The binder, an antibody Fv, covers a surface formed by two short helical stretches and their adjoining loops on an ASCH domain-containing protein from the Terrabacteria group. Aromatic and aliphatic side chains lie here among charged ones.

Target sequence: MYGLFMIEPYGSLILDGFKSYDARSYSTNIRGKIAIIDSKTHLIKGYVTLTDVKEISFKEYVVWHNDAYKDFEIVNNQPSKKYYAWILEKPIKENKKIKVQRLSRNPWINLEGLNGNFEKK

Starting Fv: VH: QVQLVQSGAEMKKPGSSVKVSCKASGGTYNNFVIDWVRQAPGQGLEWMGGINILYGSTKYAEKFQGRLTITADRATNTAYMELSSLRFEDTAIYYCARLGDRSVGGVPFAYWGQGTLVTVSS VL: DIVMTQSPLSLPVTPGEPASISCRSNQSLIRPGGIPRFNWYLQRPGQSPQVLIYFIKYRFPGVPDRFSGSGSGTDFTLKISRVEAEDVGVYYCMQSLQGPYTFGPGTKVDIK

In silico complex, binder last:
């Protein structure tokens, strides 16, 4: 099982069911159950199922992330040519304090072998 | 920590202009958005417009289009609003407010200046 | 423009008792996969507004846990589990989904 590091409040928004996908400037082939990990505390907040990745427009990306009207002025200088919506379903909160050591700036971490219980979940 | 310090109270005549400053200090991971919100005596809050200090891009409420100009000085981290052709109904406390830096997009109006009273009278 | 309404406009309270404030928008503030762009602010007498709750339910740092937010796409509630004297002031809801950003008319909370 892979874990994805996320900045608050976005992890909480996903796990509370308000946010059904996450917009990124890159795609992934990872699918299935993933852990959502707080980027600041490195605690596992919960789990979601990554079901699909769909290409989206820069306009859709901007509307999602922030004050879209204040970011419109940078649309003509967009930092990436492609944007993606990662479709997230079936949020489950983690009540245990499970801390993960982050060894790189990669947003993904492989949790297999860290704890046998993660692999079976 | 994040502080927003505004310029002092102004007494103005109808038809004149007022320029209010808002100096931001503190904070990291900055979203560089400053908004202006006013409150007429005994009334609620009204958004006027905002600026991204880093890019200089602005937005204005349609009601103020043509009378309101929002600018910034990146070197001093200061935003300005200038309201022209002042009317009696422009008498209000004018607040600047800053977007929080907790996430992409931030927390709207997370930090507020102390307010600047602008009184328009003959 | 997105219109925000609040109920009640005036709320007399007794310290130690719960309080509840409602806010409604004339269009949804939650878009599929998007951030809910609904927030609560408190303006105490003689003070600038301060943020209490952002994105429907998340308390800003330093806000006591007696404040809680909930809501749907158009109907939102701020609750104070046990009112304290320092909670007196005007509570505004606000949408940050699209410009012009709009506030509700405010709910004035006073001690009975």
């Amino acid at each position: 099982m892979y874990g994805l590091f996320m900045i608050e409040p976005y992890g909480s928004l996903i796990l509370d069911g308000f946010k059904s996908y996450d917009a990124r400037s890159y795609s992934t082939n990872i699918r299935g159950k993933i852990a959502i990990i707080d980027s600041k505390t490195h605690l596992i907040k919960g789990y979601v199922t990554l079901t699909d990745v769909k290409e989206i427009s820069f306009k859709e990306y901007v509307v999602w992330h922030n004050d879209a009207y204040k970011d419109f002025e940078i649309v003509n200088n967009q930092p990436s040519k492609k944007y993606y919506a990662w479709i997230l379903e079936k949020p489950i909160k983690e009540n245990k304090k499970i801390k993960v050591q982050r060894l790189s700036r990669n947003p993904w971490i492989n949790l297999e072998g860290l704890n046998g219980n993660f692999e079976k979940k | 920590q994040v502080q927003l310090v505004q310029s002092g109270a102004e007494m103005k005549k109808p038809g004149s202009s007022v320029k209010v400053s808002c100096k931001a200090s503190g904070g990291t991971y900055n979203n560089f958005v400053i908004d202006w919100v006013r409150q007429a005596p005994g009334q609620g809050l009204e958004w006027m417009g905002g600026i991204n200090i880093l890019y200089g891009s602005t937005k204005y409420a349609e009601k103020f289009q043509g009378r309101l100009t929002i600018t910034a000085d990146r070197a001093t981290n200061t935003a300005y609003m200038e309201l022209s052709s002042l009317r009696f109904e422009d008498t209000a406390i004018y607040y600047c407010a800053r977007l929080g830096d907790r996430s992409v997009g931030g927390v709207p109006f997370a930090y507020w200046g102390q307010g600047t009273l602008v009184t328009v009278s003959s | 423009d997105i219109v925000m309404t609040q109920s009640p406009l005036s709320l007399p309270v007794t310290p130690g008792e719960p309080a509840s404030i409602s806010c409604r928008s004339n269009q949804s503030l939650i878009r599929p996969g998007g951030i809910p762009r609904f927030n609560w602010y408190l303006q105490r007498p003689g003070q600038s507004p301060q943020v209490l709750i952002y994105f429907i339910k998340y308390r800003f740092p330093g806000v006591p846990d007696r404040f809680s937010g909930s809501g749907s796409g158009t109907d939102f509630t701020l609750k104070i589990s046990r009112v304290e004297a320092e909670d007196v002031g005007v509570y505004y809801c606000m949408q940050s989904l699209q410009g012009p950003y709009t506030f509700g008319p405010g709910t004035k909370v006073d001690i009975k």

All structures and outcomes are computed rather than measured, with the effect of each mutation inferred from a predicted interface. Numbering is sequential along each chain. Binder residues are marked VH or VL, and unmarked residues belong to the target. Each trial modifies the incumbent, the best design so far, and its mutations carry forward only if it ranks better.

## Trial 1

VH Y55F and VL P36K/Y58M alter three contacts. VH Y55 rests on I74, VL P36 on L13 and F18, and VL Y58 lies against S12 and L13 while hydrogen-bonding to D16. The variant ranks far worse. It has no reliable pose, so the cause cannot be traced.

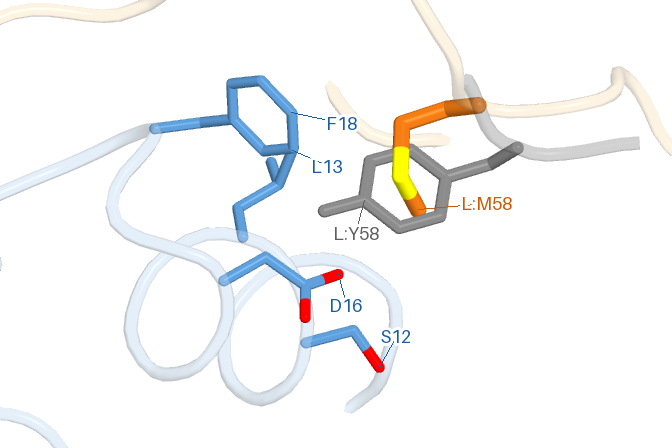
VL Y58M, with the old side chain in gray, the new in orange, and target residues S12, L13, D16 and F18 in blue. Dashes in these pictures mark polar contacts in a single prediction; the text goes by what most predictions agree on, which may be fewer bonds.

## Trial 2

Before VH D35E/Y55V and VL G33E, VH D35 hydrogen-bonds to Y69, VH Y55 contacts I74, and VL G33 grazes K19, S20, Y21 and W64. The ranking is essentially unchanged. VL E33 contacts K19 and hydrogen-bonds to S20, VH V55 meets V75, and the Y69 bond disappears, so gains may offset losses.

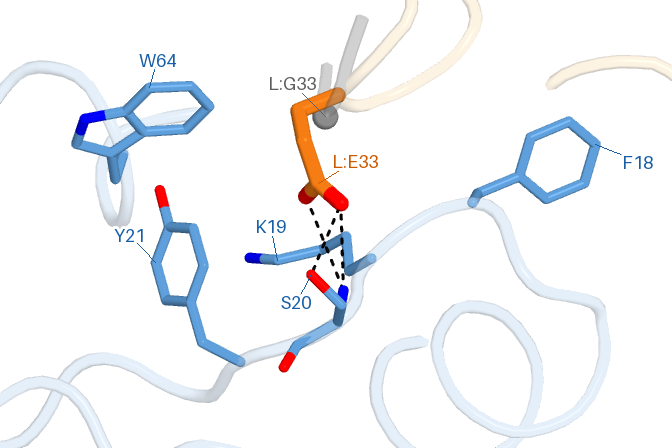
VL G33E near K19, S20 and W64, with the old binder superposed on the new pose.

## Trial 3

VH N52L and VL R31I replace a CDR-H2 asparagine without stable contacts and a CDR-L1 arginine that brushes V63. This design ranks better and becomes the incumbent. VH L52 nestles against Y69, F72 and I74, whereas VL I31 finds no lasting partner. Covering that hydrophobic patch is the likely benefit, although neither mutation is tested alone.

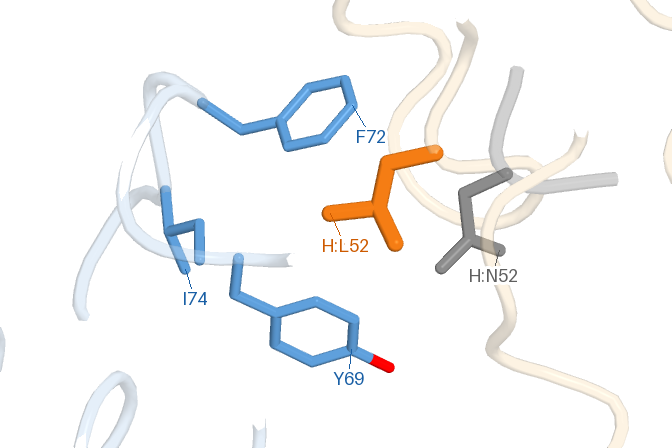
VH N52L beside Y69, F72 and I74.

## Trial 4

VH N31D/I51F accompanies VL Y101A. VH N31 makes a backbone hydrogen bond with Y69, VH I51 skims F72, and VL Y101 in CDR-L3 hydrogen-bonds to D71. The result ranks worse. Both bonds are lost and VH F51 still only skims F72, which may explain the decline.

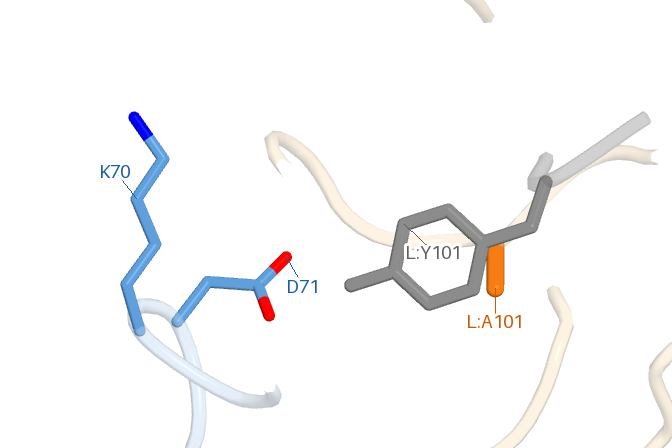
VL Y101A beside K70 and D71.

## Trial 5

The mutations are VH V33I and VL G34R/Y58N. VH V33 contacts Y69 and F72, VL G34 shares a backbone hydrogen bond with F18, and VL Y58 engages S12, L13 and D16. The design ranks far worse and cannot be placed with confidence. Crowding by larger residues or loss of the tyrosine could be responsible.

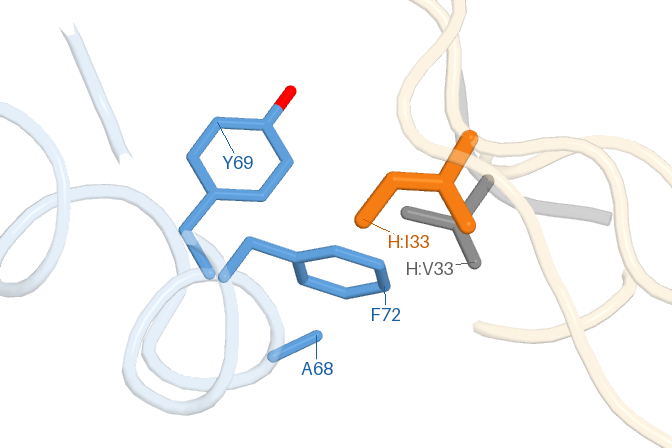
VH V33I beside A68, Y69 and F72.

## Trial 6

VH G106F enlarges a CDR-H3 glycine that grazes Y10 and N66, while VL Y58D replaces the tyrosine bonded to D16. This pair ranks far worse, and no dependable pose emerges. An aspartate here would give up the ring's packing and might repel D16.

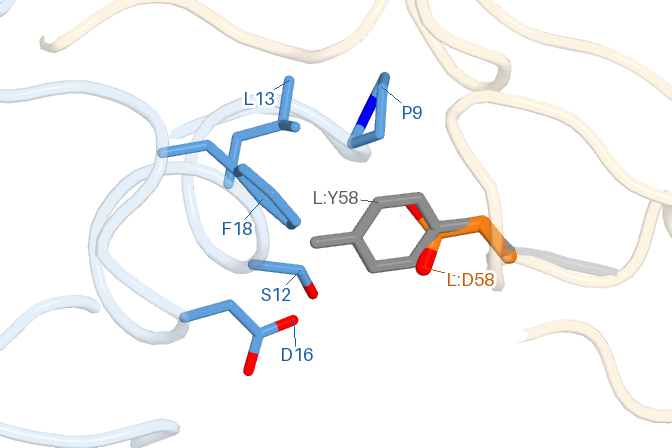
VL Y58D near S12, L13 and D16, with the variant superposed on the earlier pose.

## Trial 7

VL R37K/Y58N changes the same tyrosine and a CDR-L1 arginine that forms a salt bridge with D67 near K70. It ranks far worse, leaving the pose uncertain. Since lysine preserves the charge, the missing tyrosine is the likelier cause.

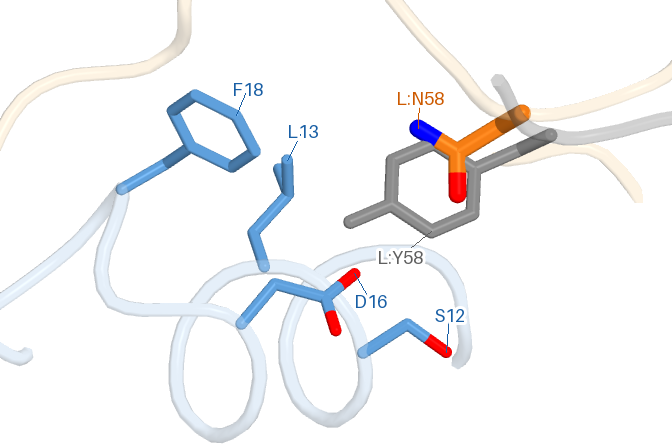
VL Y58N beside S12, L13, D16 and F18.

## Trial 8

VH Y55F/P108T and VL Y58K replace the tyrosine on I74, a CDR-H3 proline without stable contacts, and the tyrosine on S12, L13 and D16, respectively. The combination ranks far worse and yields no trustworthy pose. A charge complementary to D16 is apparently insufficient in this setting.

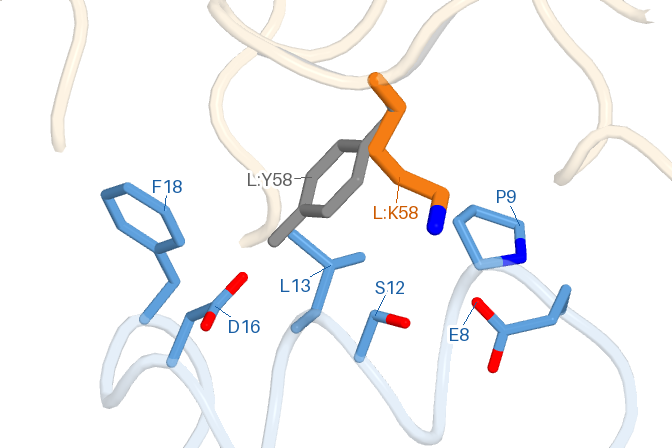
VL Y58K near L13, D16 and F18, with the variant overlaid on the earlier pose.

## Trial 9

VH L99V shortens a CDR-H3 leucine lying against N66, A68 and Y69, and VL Y58H gives the partner of D16 a smaller ring. The variant ranks far worse. VH V99 retains only A68, and VL H58 only L13. Reduced packing and the missing D16 hydrogen bond may both contribute.

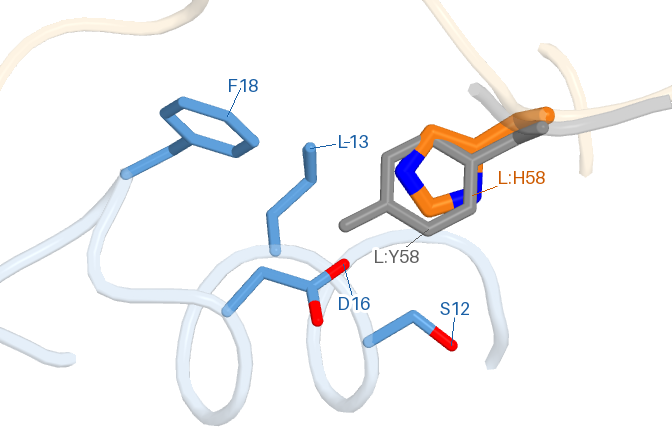
VL Y58H beside S12, L13, D16 and F18.

## Trial 10

VH I51P and VL R37K/L97V affect the arginine paired with D67 and two marginal contacts, VH I51 with F72 and VL L97 with K70. The design ranks worse, and its pose shifts. VL K37 bonds to N66 instead of D67, and VH P51 makes a backbone hydrogen bond with K70. CDR-H2 loses packing against F72 and I74, a plausible source of the penalty.

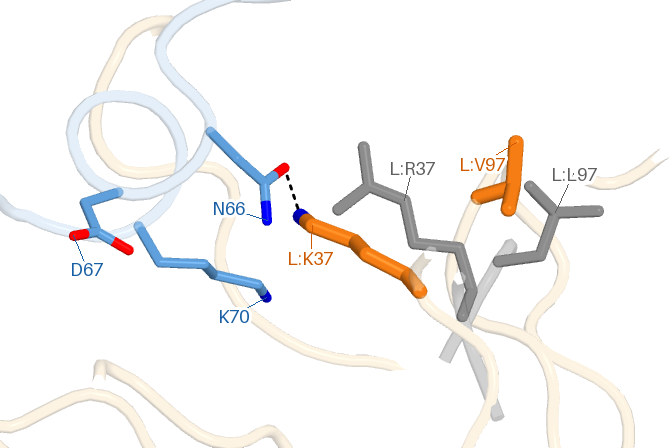
VL R37K/L97V near N66, D67 and K70.

## Trial 11

VH L52V trims the leucine on Y69, F72 and I74, and VL Y58N removes the ring over S12 and L13. Together they rank far worse. No credible pose is available to show whether one or both patches suffer.

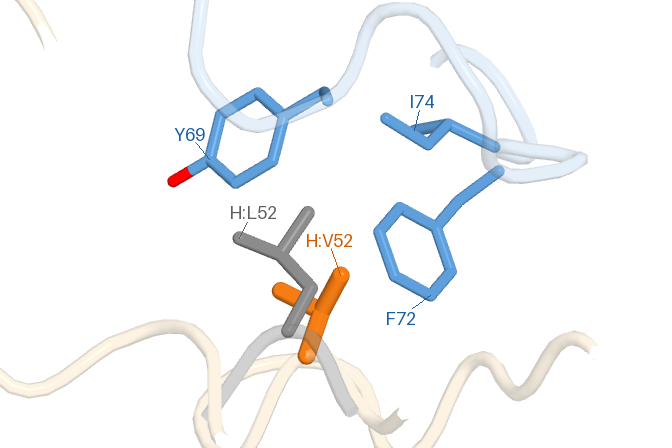
VH L52V beside Y69, F72 and I74.

## Trial 12

VH G106N and VL R37L/Y58A replace the glycine near Y10 and N66, the arginine paired with D67, and the tyrosine bonded to D16. This variant ranks worse. VH N106 hydrogen-bonds to the N66 backbone, VL L37 contacts K70, and VL A58 touches P9. These contacts may partly compensate for the lost interactions with D16 and D67.

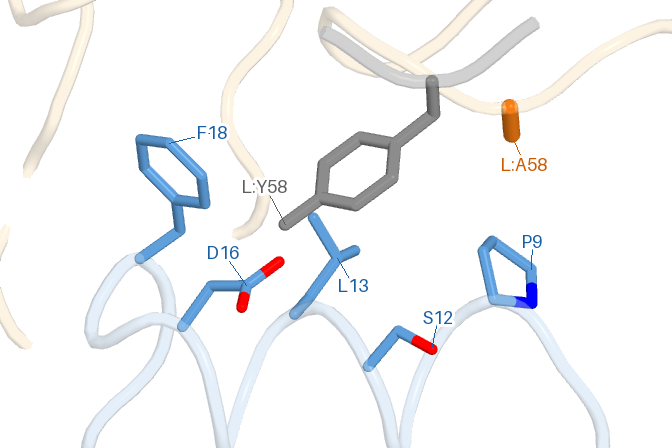
VL Y58A near P9, L13 and D16.

## Trial 13

VH G50R/G106F adds side chains where glycines only brush the target, at F72 from CDR-H2 and at Y10 and N66 from CDR-H3. The pair ranks far better and is carried forward. VH R50 lies against D71 and F72 and forms a salt bridge with D71, despite nearby K70, while VH F106 covers H65 and N66. Filling these spaces appears to outweigh packing lost by VH V33 and VH Y55, but each mutation's share is unknown.

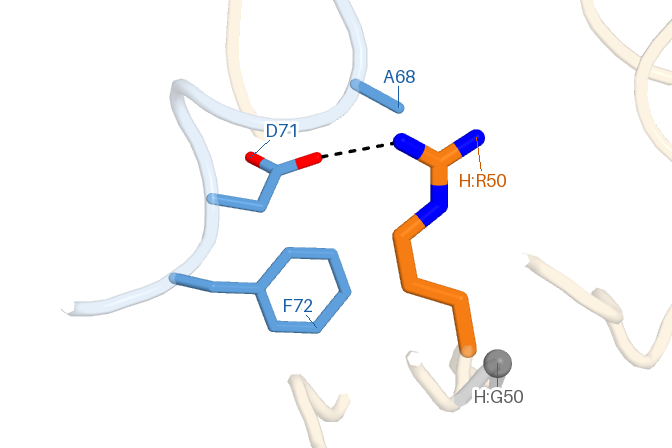
VH G50R beside A68, D71 and F72.

## Trial 14

VH R102E is combined with VL I31R/I35E. VH R102 in CDR-H3 rests on I7 and Y10, VL I31 has no stable partner, and VL I35 contacts K19. The outcome is a far worse ranking, with no reliable pose to explain it.

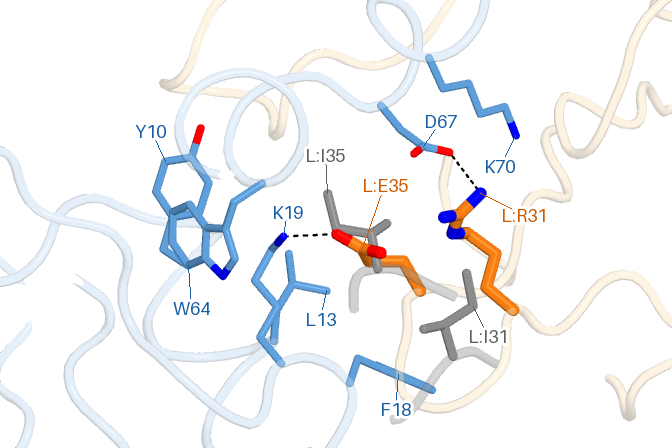
VL I31R/I35E near L13, K19, W64 and D67.

## Trial 15

VL I31R/I35E/R37Q changes three CDR-L1 residues: the unengaged isoleucine, the isoleucine on K19, and the arginine between D67 and K70. It ranks better and replaces the incumbent. VL R31 takes over the D67 salt bridge, and VL Q37 stays against D67 without placing positive charge near K70. VL E35 contacts L13 and pairs with K19, although it also approaches D67.

Improved charge matching is the likely reason. Because VL I31R/I35E also appears in trial 14, that decline points toward VH R102E, though rescue by VL R37Q cannot be excluded.

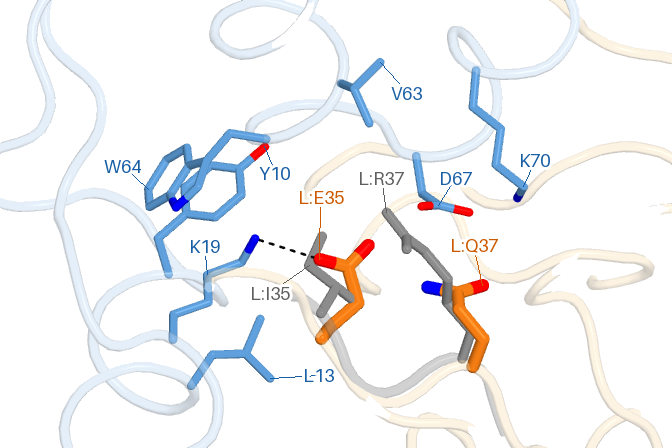
VL I35E/R37Q near L13, K19, D67 and K70.

## Trial 16

VH I53F/L99Q and VL G34F replace an isoleucine without stable contacts, the leucine on A68, and a glycine skimming F18 and K19. The design ranks about level with the incumbent, which stays. VH Q99 hydrogen-bonds to N66, VL F34 contacts V63 and W64 and shares a backbone bond with F18, and VH F53 remains unengaged. VL Y101 loses its bond to K70, but the contacts do not clearly explain the tie.

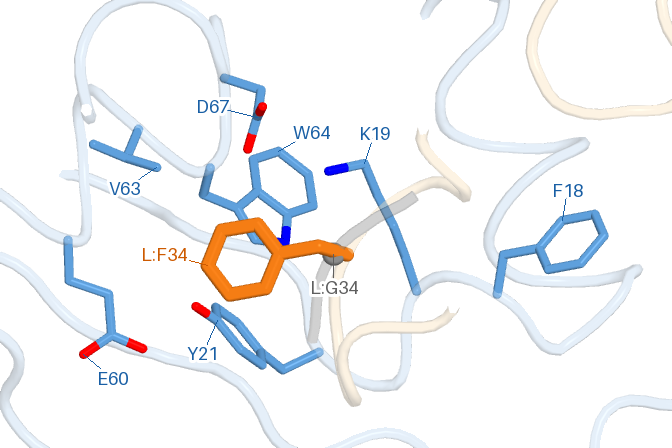
VL G34F near F18, V63 and W64.

## Final design and target preferences

The best design comes from trial 15 and ranks far better than the start, with a confidently predicted interface. It carries VH G50R/N52L/G106F and VL I35E/R37Q, with VL R31 restored.

Final Fv: VH: QVQLVQSGAEMKKPGSSVKVSCKASGGTYNNFVIDWVRQAPGQGLEWMGRILILYGSTKYAEKFQGRLTITADRATNTAYMELSSLRFEDTAIYYCARLGDRSVGFVPFAYWGQGTLVTVSS VL: DIVMTQSPLSLPVTPGEPASISCRSNQSLIRPGGEPQFNWYLQRPGQSPQVLIYFIKYRFPGVPDRFSGSGSGTDFTLKISRVEAEDVGVYYCMQSLQGPYTFGPGTKVDIK

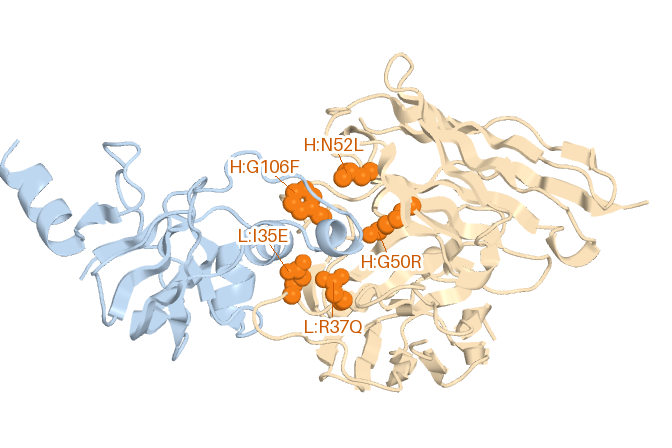
The final complex, with the target in pale blue, the binder in pale orange, and side chains that differ from the start as orange spheres.

On the VH side, the predictions favor a leucine at VH 52 against Y69 and F72, an arginine at VH 50 reaching D71, and an aromatic ring at VH 106 over H65 and N66. They also favor retaining VH R102 against I7 and Y10.

On the VL side, they favor tyrosine at VL 58, whose ring covers L13 and F18 while it hydrogen-bonds to D16, and at VL 101, bonded to K70 and D71. The preferred CDR-L1 has a positive residue at VL 31 for D67, a negative one at VL 35 for K19, and a neutral polar one at VL 37.

The clearest change to avoid is replacing VL Y58, since every design lacking it ranks worse, usually far worse. Shortening VH L52, VH L99 or VL Y101, reversing the charge of VH R102, and placing proline at VH 51 also accompany worse rankings. All these preferences are inferred from mutations made in combination.